# Design review: a minibinder for a fibrinogen C-terminal domain-containing protein

The target is a fibrinogen C-terminal domain-containing protein from Macrostomum lignano.

Target sequence: MHQLTTGQPGSRTLRIELTLWNATVFWAELRSFRVGPEADKYRIDWTGYSGNLDDSMYIHRSKPFSTRDVNNCACGDGANCATRYIGAWWFGCCHNAHLNGQYFNYSADTFRSLDASGIVWYNPFGFSYSMMEAEMLLLPPV

Starting binder sequence: GEATFVFAPYNSDSREKQVFRLAPGATLRLKTRRLSPRSVRYTMTVEHDGETRTRTVVVEAPDDQ

Backbone model:
Amino acid sequence: MHQLTTGQPGSRTLRIELTLWNATVFWAELRSFRVGPEADKYRIDWTGYSGNLDDSMYIHRSKPFSTRDVNNCACGDGANCATRYIGAWWFGCCHNAHLNGQYFNYSADTFRSLDASGIVWYNPFGFSYSMMEAEMLLLPPV
Amino acid sequence: GEATFVFAPYNSDSREKQVFRLAPGATLRLKTRRLSPRSVRYTMTVEHDGETRTRTVVVEAPDDQ
Repeated sequence: MHQLTTGQPGSRTLRIELTLWNATVFWAELRSFRVGPEADKYRIDWTGYSGNLDDSMYIHRSKPFSTRDVNNCACGDGANCATRYIGAWWFGCCHNAHLNGQYFNYSADTFRSLDASGIVWYNPFGFSYSMMEAEMLLLPPV
Repeated sequence: GEATFVFAPYNSDSREKQVFRLAPGATLRLKTRRLSPRSVRYTMTVEHDGETRTRTVVVEAPDDQ
């Protein structure tokens, strides 16, 4: 019984915290989060999801890391998502979450991301809402 | 076990890519935060056994764009 509720030794959680322009903080956790070796293009994977955010990381599971000059997106049309959205990320043609997007630096009013280029968490906030603050924590093993 | 994480600052390429090798018990924190209307700070912090190492990159908007 206990083995079904205990994480594996050495496994880590990636915790994501998003701060909106009204100062509300939302969070998500990817359990047993791993980043693969360079030979596997730093592909990410995890086994569980929790949070008070809808899962906008789902399409990024098992996706490789792309940069503006190294296209691992494998889109059918050859597009490089990292060039279009100007930030290195684990794109899946292209994204529902992008925490390394353009920072749209506006006043206290709600800011809009141009063509999904901002710091984006699509479900539930849409592609036009760019976060005031984003944080990723790779937590120590359980 | 040792863990891997990879990151590259906004608007950079693979030459700026950073690969983190985290010892057991270490925490990696990556934070994006506004400093001013025209600048944002990226802070990368590794904490282990009470010791902290931090690297910061600041990105600024173009002057008239």

All structures and effects on binding described here are computational predictions, not measurements.

## The binder's first two strands and the loop between them

Trial 1 makes the edits T4N and L22R, and the binder bearing them is predicted to stick to the target far worse than the parent sequence. In strand 1, binder T4 rests against target Y42, whereas asparagine only grazes the target. In strand 2, binder L22 packs against target R12 and L138, whereas arginine finds no stable contact. Charge repulsion from target R12 may contribute, but the two edits cannot be separated. The parent stays.

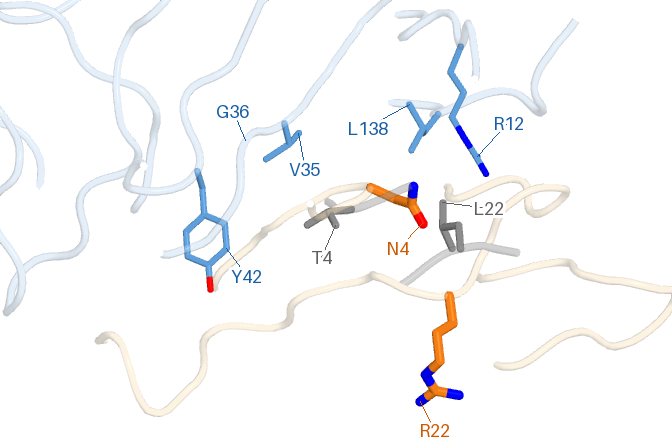
T4N and L22R near target R12, V35, Y42 and L138, with old side chains gray, new ones orange and target residues blue. Each close-up shows one of several predicted models, with close polar atoms joined by dashes; the text goes by what most predictions agree on, which may be fewer bonds.

Trial 2 pairs S12W with L22D, which is strongly detrimental to predicted binding. Binder S12 is a loop residue that just brushes target R68, and L22 offers a nonpolar surface to target L138. The variant cannot be placed on the target with confidence, so there are no new contacts to interpret. Both failed pairs so far put a charge at position 22, which suggests a preference for leucine without proving it.

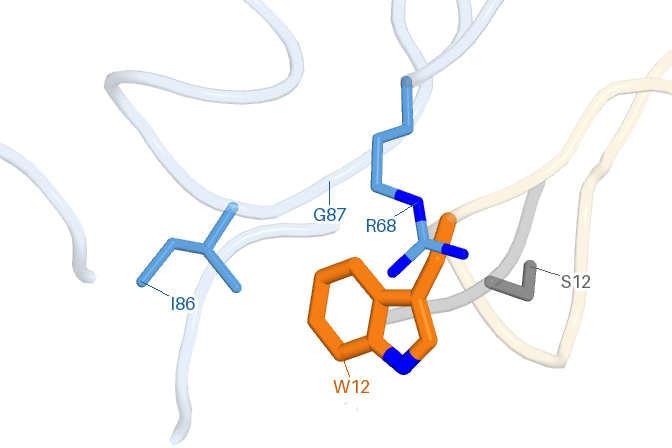
S12W with target R68, I86 and G87.

Trial 3 gives a K17E and Y42G variant that is expected to associate far less readily than the parent. Binder K17 lies against the rings of target Y42 and F65; glutamate holds no lasting contact with the target and instead pairs with the binder's own R29. The binder's Y42, in strand 4, has little contact to lose, though glycine could loosen that strand. The pose shifts, and binder F5 loses target F33. Neither edit is kept.

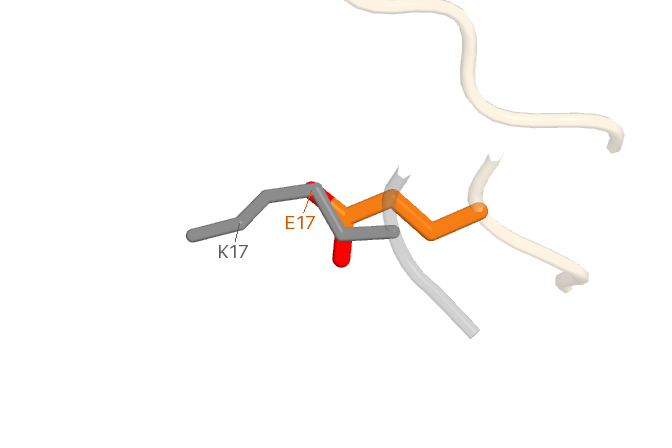
K17E, with the old binder laid onto the new pose and no target residue close enough to be drawn.

## Binder position 11 and strand 3

Trial 4 introduces N11G and R34Q, and the calculations indicate that they favor complex formation. In the loop, glycine keeps a backbone hydrogen bond to target R68 but gives up asparagine's other contacts with target R68 and I86. In strand 3, binder R34 packs against target Y103 and N105, while glutamine sits against target W21 and Y103 and forms a backbone hydrogen bond with target M132. That extends the strand pairing, a plausible source of the gain, although this trial cannot apportion credit. Both edits enter the parent sequence.

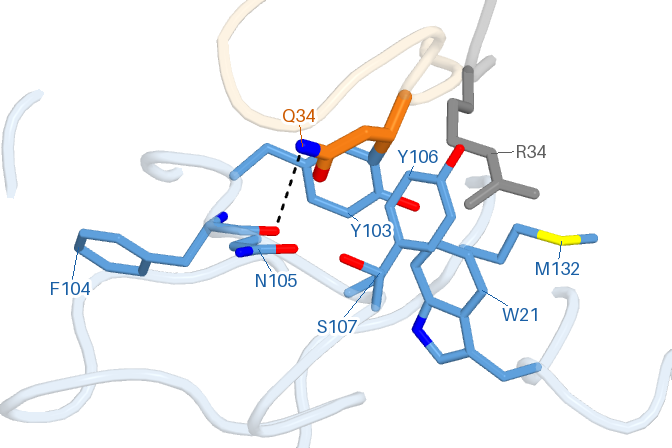
R34Q among target W21, Y103, N105 and M132.

Trial 5 combines A3G and L28Q, and this binder is predicted to hold the target less well than the new parent. Binder A3 packs against target R12, which glycine scarcely reaches. Position 28 keeps its backbone hydrogen bond with target L138, but binder T4 loses target Y42 and binder F5 loses target L138. A more flexible start to strand 1 could explain this, though the glutamine may share the blame. Both edits are dropped.

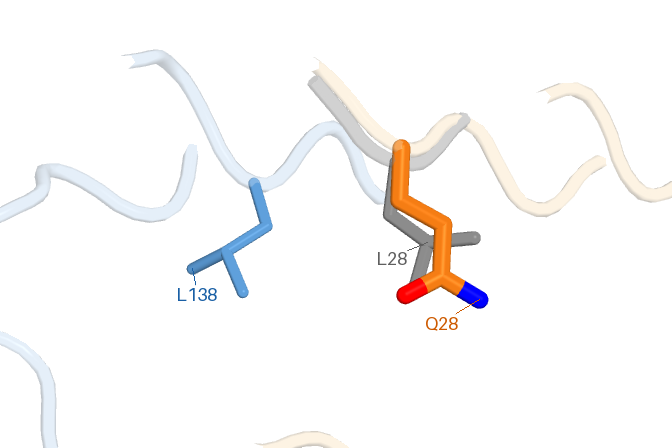
L28Q beside target L138.

Trial 6 tests Q34N alone, and as far as predicted binding goes, it is detrimental. Asparagine still touches target Y103 but loses target W21 and the backbone bond with target M132. The amide is the same and the side chain is one carbon shorter, so reach appears to matter. Glutamine stays.

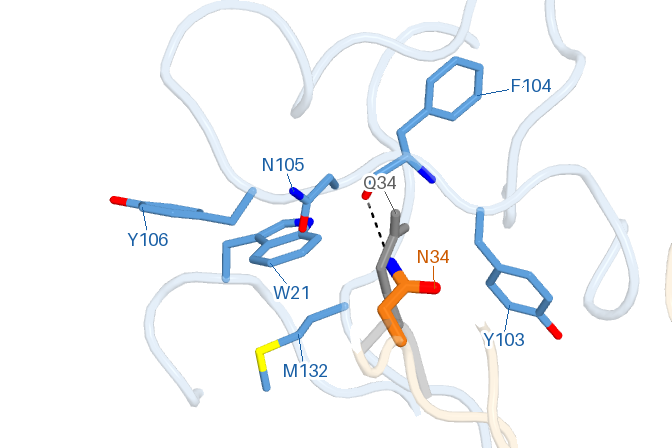
Q34N with target W21, Y103 and M132.

## Binder strand 1 and the target's aromatic patch

Trial 7 yields an F5Y and R29Y variant that is modelled as associating about as readily as the parent. Tyrosine at position 5 keeps phenylalanine's contacts with target F33, W90 and L138, but not M136. In strand 3, Y29 keeps target L137 and forfeits arginine's salt bridge with target E135. The bridge therefore looks dispensable, unless new packing elsewhere, such as binder T32 against target I119, offsets it. The parent is unchanged.

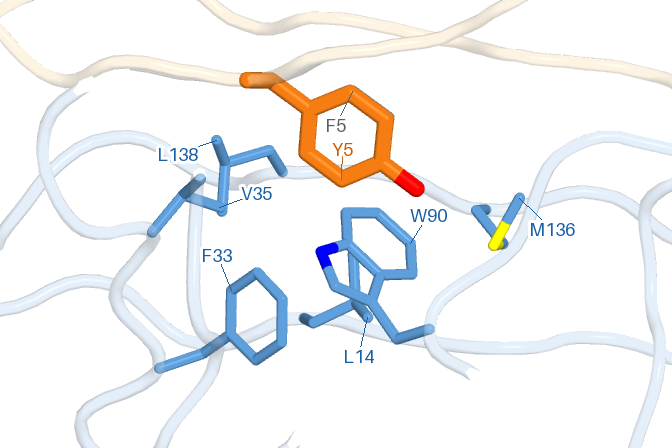
F5Y among target F33, W90, M136 and L138.

Trial 8 makes the single edit V6L, which the calculations indicate strongly disfavors complex formation. Leucine touches the same target residues as valine, Y42, F65 and W90, while binder V19 loses its contact with target Y42. That alone hardly accounts for so large a drop. The site may be too tight for a longer side chain, and valine's branching near the backbone also suits a strand. The edit is discarded.

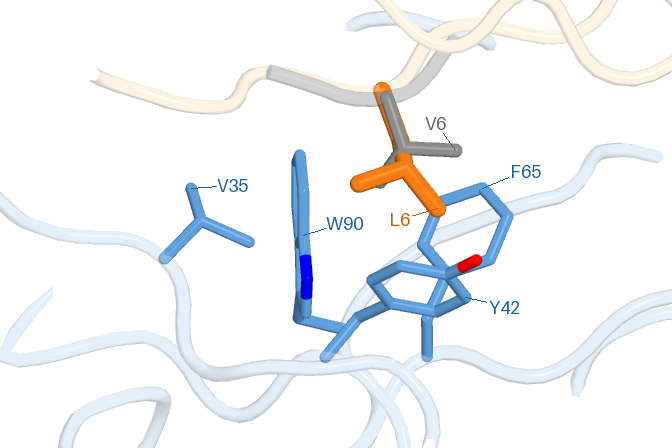
V6L against target Y42, F65 and W90.

Trial 9 brings V6A and R33M, and the resulting binder is expected to stick less well than the parent. Alanine retains target Y42 but no longer reaches F65 or W90. Methionine still lies against target E133 but cannot form arginine's salt bridge with it. Either loss could be responsible, and neither edit is kept. Taken with V6L, the result suggests that valine is close to the size this site accepts.

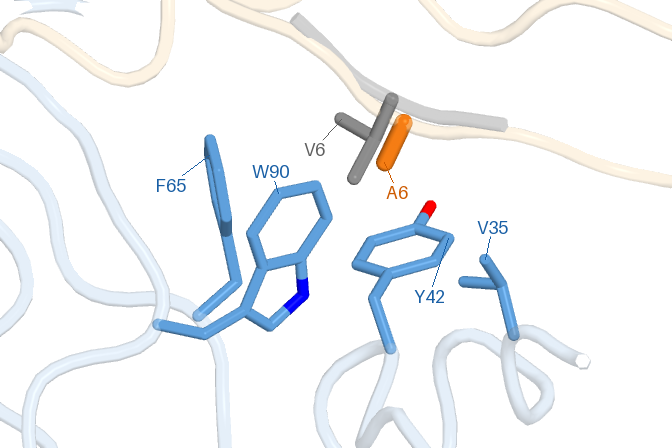
V6A with target Y42, F65 and W90.

## The interface rim and binder position 34

Trial 10 changes the binder's strand 4 with Y42H, which is beneficial for predicted binding. Tyrosine and histidine alike only skim target N100, so direct contact does not explain the gain. Elsewhere, binder Y10 picks up target G87 and binder P62 picks up target I86, while binder L22 loses target R12. The smaller ring may let the binder settle differently. Y42H joins the parent sequence.

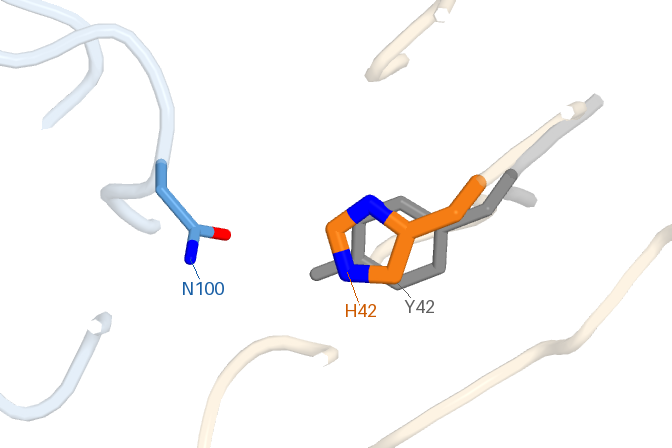
Binder Y42H near target N100.

Trial 11 restores the original arginine with Q34R, and this variant is predicted to associate less readily than the updated parent. In that parent, binder Q34 packs against target W21, Q102, Y103, I119 and M132, hydrogen bonds to the backbone of target G101 and Y103, and pairs its own backbone with target M132. Arginine keeps only the contacts with Y103. This isolated reversal supports a contribution from glutamine in trial 4, and Q34 remains.

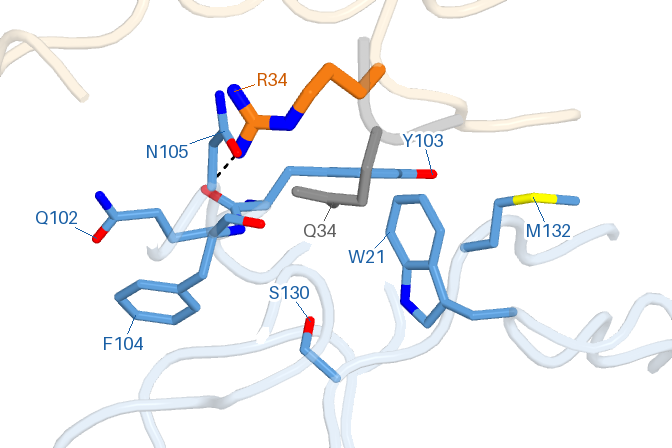
Q34R with target W21, Q102, Y103 and M132.

Trial 12 places V19F in strand 2, and by the calculations it disfavors complex formation. Both side chains pack against target Y42, so the ring gains no new partner. Meanwhile binder T4 loses target V35 and Y42, suggesting that the extra bulk displaces the neighboring strand. Valine is retained.

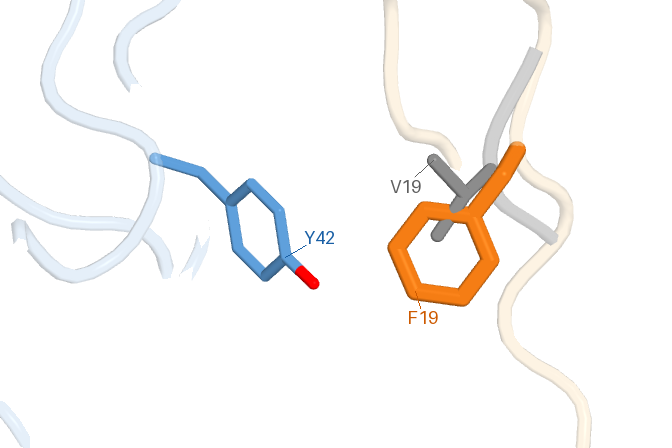
V19F beside target Y42.

Trial 13 makes F7L in strand 1, and the binder is predicted to stick worse than the parent. Leucine touches target N100 just as phenylalanine does, but binder Y10 loses target G87 and G101, and binder T4 loses target V35. The ring may help position the following loop. The edit is not carried forward.

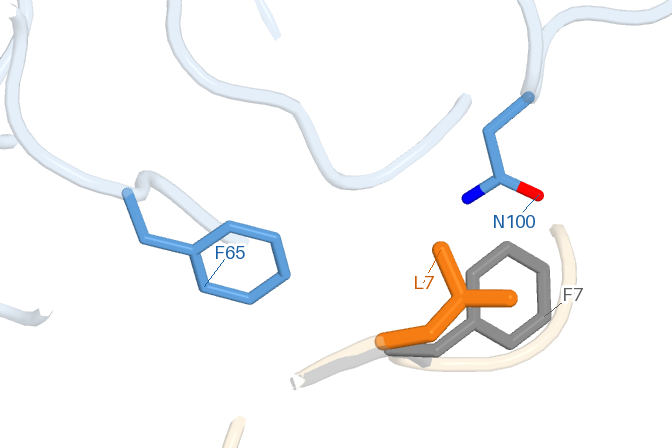
F7L with target F65 and N100.

Trial 14 combines A8Q with Q34R, a detrimental pair in terms of expected binding. In the loop, Q8 trades alanine's backbone hydrogen bond to target N100 for one to Q102 and packs against target T67, which binder S14 loses. This time R34 keeps the backbone bond with target M132 and packs against W21, F104 and I119, but lacks glutamine's bonds to the backbone of target G101 and Y103. Since Q34R is unfavorable alone, the effect of A8Q is unresolved. The parent stands.

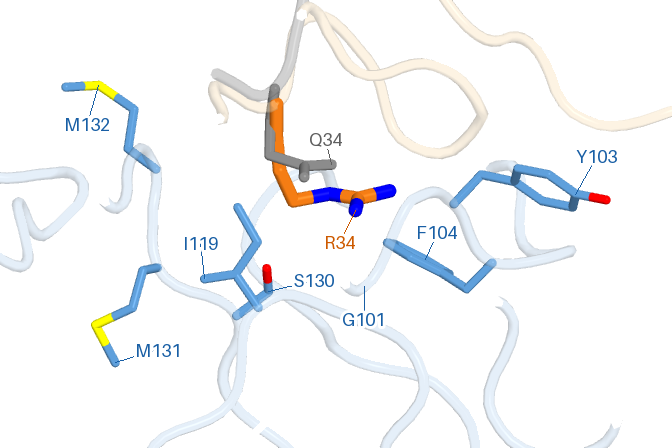
Q34R among target G101, Y103, F104, I119 and M132.

Trial 15 produces a P24Q and Q34M variant that is computed to associate less readily than the parent. Binder position 24, in a loop, makes only glancing contact with the target either way. Methionine packs against target W21 and Y103 but loses all of glutamine's hydrogen bonds, which suggests that similar length without an amide is not enough. Removing the proline could also carry a cost. Both edits are set aside.

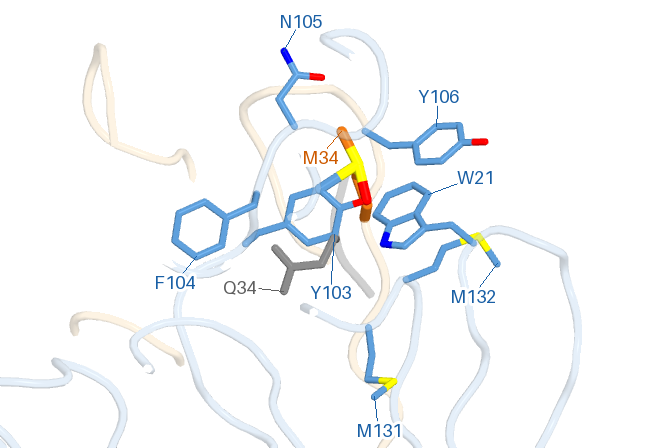
Q34M with target W21, Y103 and M132.

## Binder loops and the paired strands

Trial 16 tests Y10P, which the calculations indicate works against complex formation. Binder Y10 spreads across target I86, G87, G101 and Q102, while proline touches only target N100 and Q102. Binder S14 also loses target T67, and binder P62 loses target I86. Both the missing aromatic surface and a constrained loop backbone are plausible causes. Tyrosine stays.

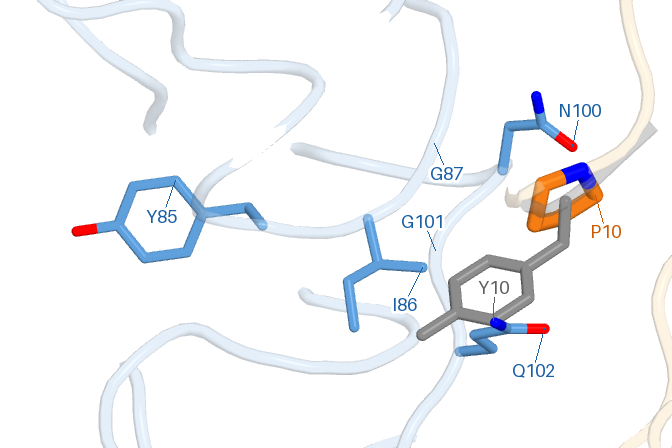
Y10P with target I86, G87, N100, G101 and Q102.

Trial 17 puts L30N in strand 3, and this binder is expected to stick less well than the parent. The backbone bond with target M136 survives, and asparagine even adds packing there, while binder Y10 loses target G87. The contacts offer no clear explanation, though asparagine is generally a poorer strand former and a polar neighbor for methionine. Leucine is kept.

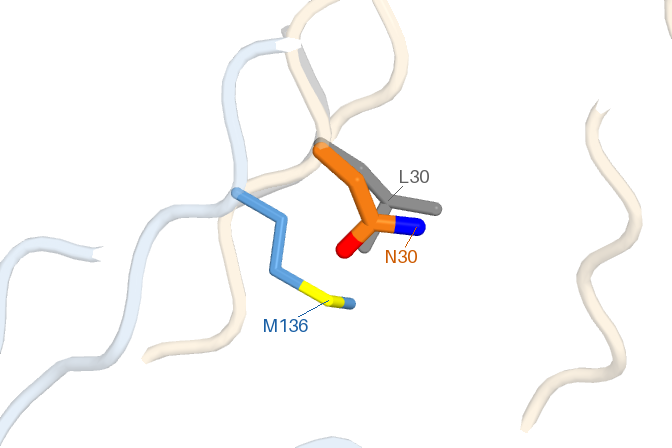
L30N beside target M136.

Trial 18 pairs F5W with G25F, and for predicted binding the pair is roughly neutral. Tryptophan keeps target F33, W90 and M136, adds L14 and V35, and loses L138. In the loop, F25 packs against target P141, which glycine only brushes. Losses elsewhere, including binder F7 against target N100 and binder L22 against target L138, may cancel these gains. The parent is retained.

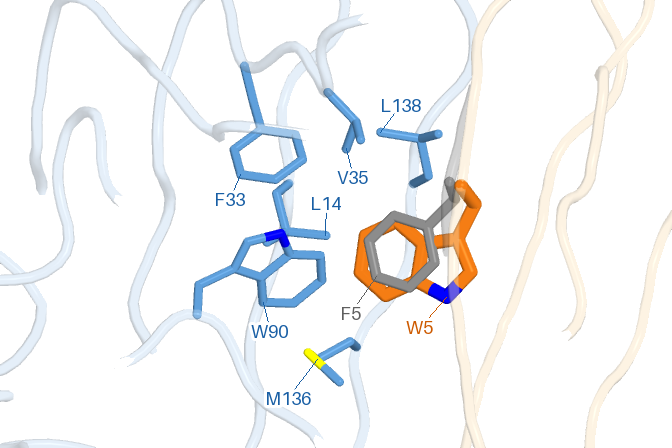
F5W among target L14, F33, V35, W90, M136 and L138.

## What the target wants from a binder

The best design carries N11G, R34Q and Y42H. It has a confidently modelled interface and is predicted to bind far better than the starting design.

Final binder sequence: GEATFVFAPYGSDSREKQVFRLAPGATLRLKTRQLSPRSVRHTMTVEHDGETRTRTVVVEAPDDQ

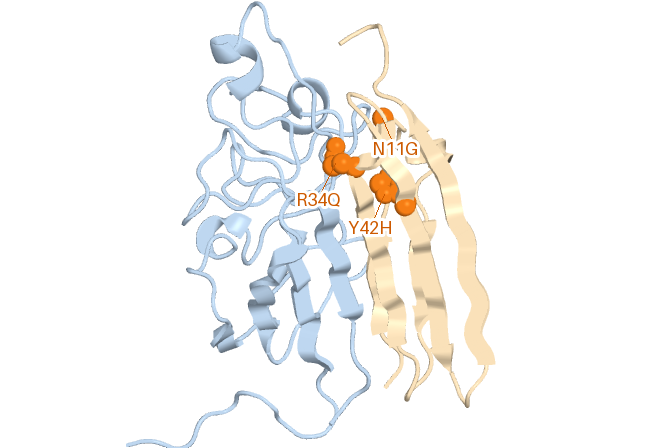
The whole final complex, with the target pale blue, the binder pale orange and side chains that differ from the start as orange spheres.

The predictions favor a binder strand whose positions 28, 30, 32 and 34 pair through their backbone with target L138, M136, A134 and M132. Glutamine is the preferred residue tested at position 34, apparently because it combines reach with an amide that bonds to the backbone of the target's G101 to Y103 loop. Leucine is preferred to asparagine at position 30.

On the target's aromatic patch, they favor a ring at binder position 5, against target F33 and W90, where phenylalanine, tyrosine and tryptophan all appear acceptable. Binder position 6 is more exacting and prefers valine against target Y42, F65 and W90. Around these sites, they favor keeping binder F7, Y10 and V19, with histidine at binder position 42. Glycine at position 11 is compatible with the best design but is never tested alone.

The edits to avoid are extra bulk at binder positions 6 and 19, proline at 10, and asparagine or arginine at 34. Charges at 22, glutamate at 17 and methionine at 34 are also suspect, though each appears only alongside another edit.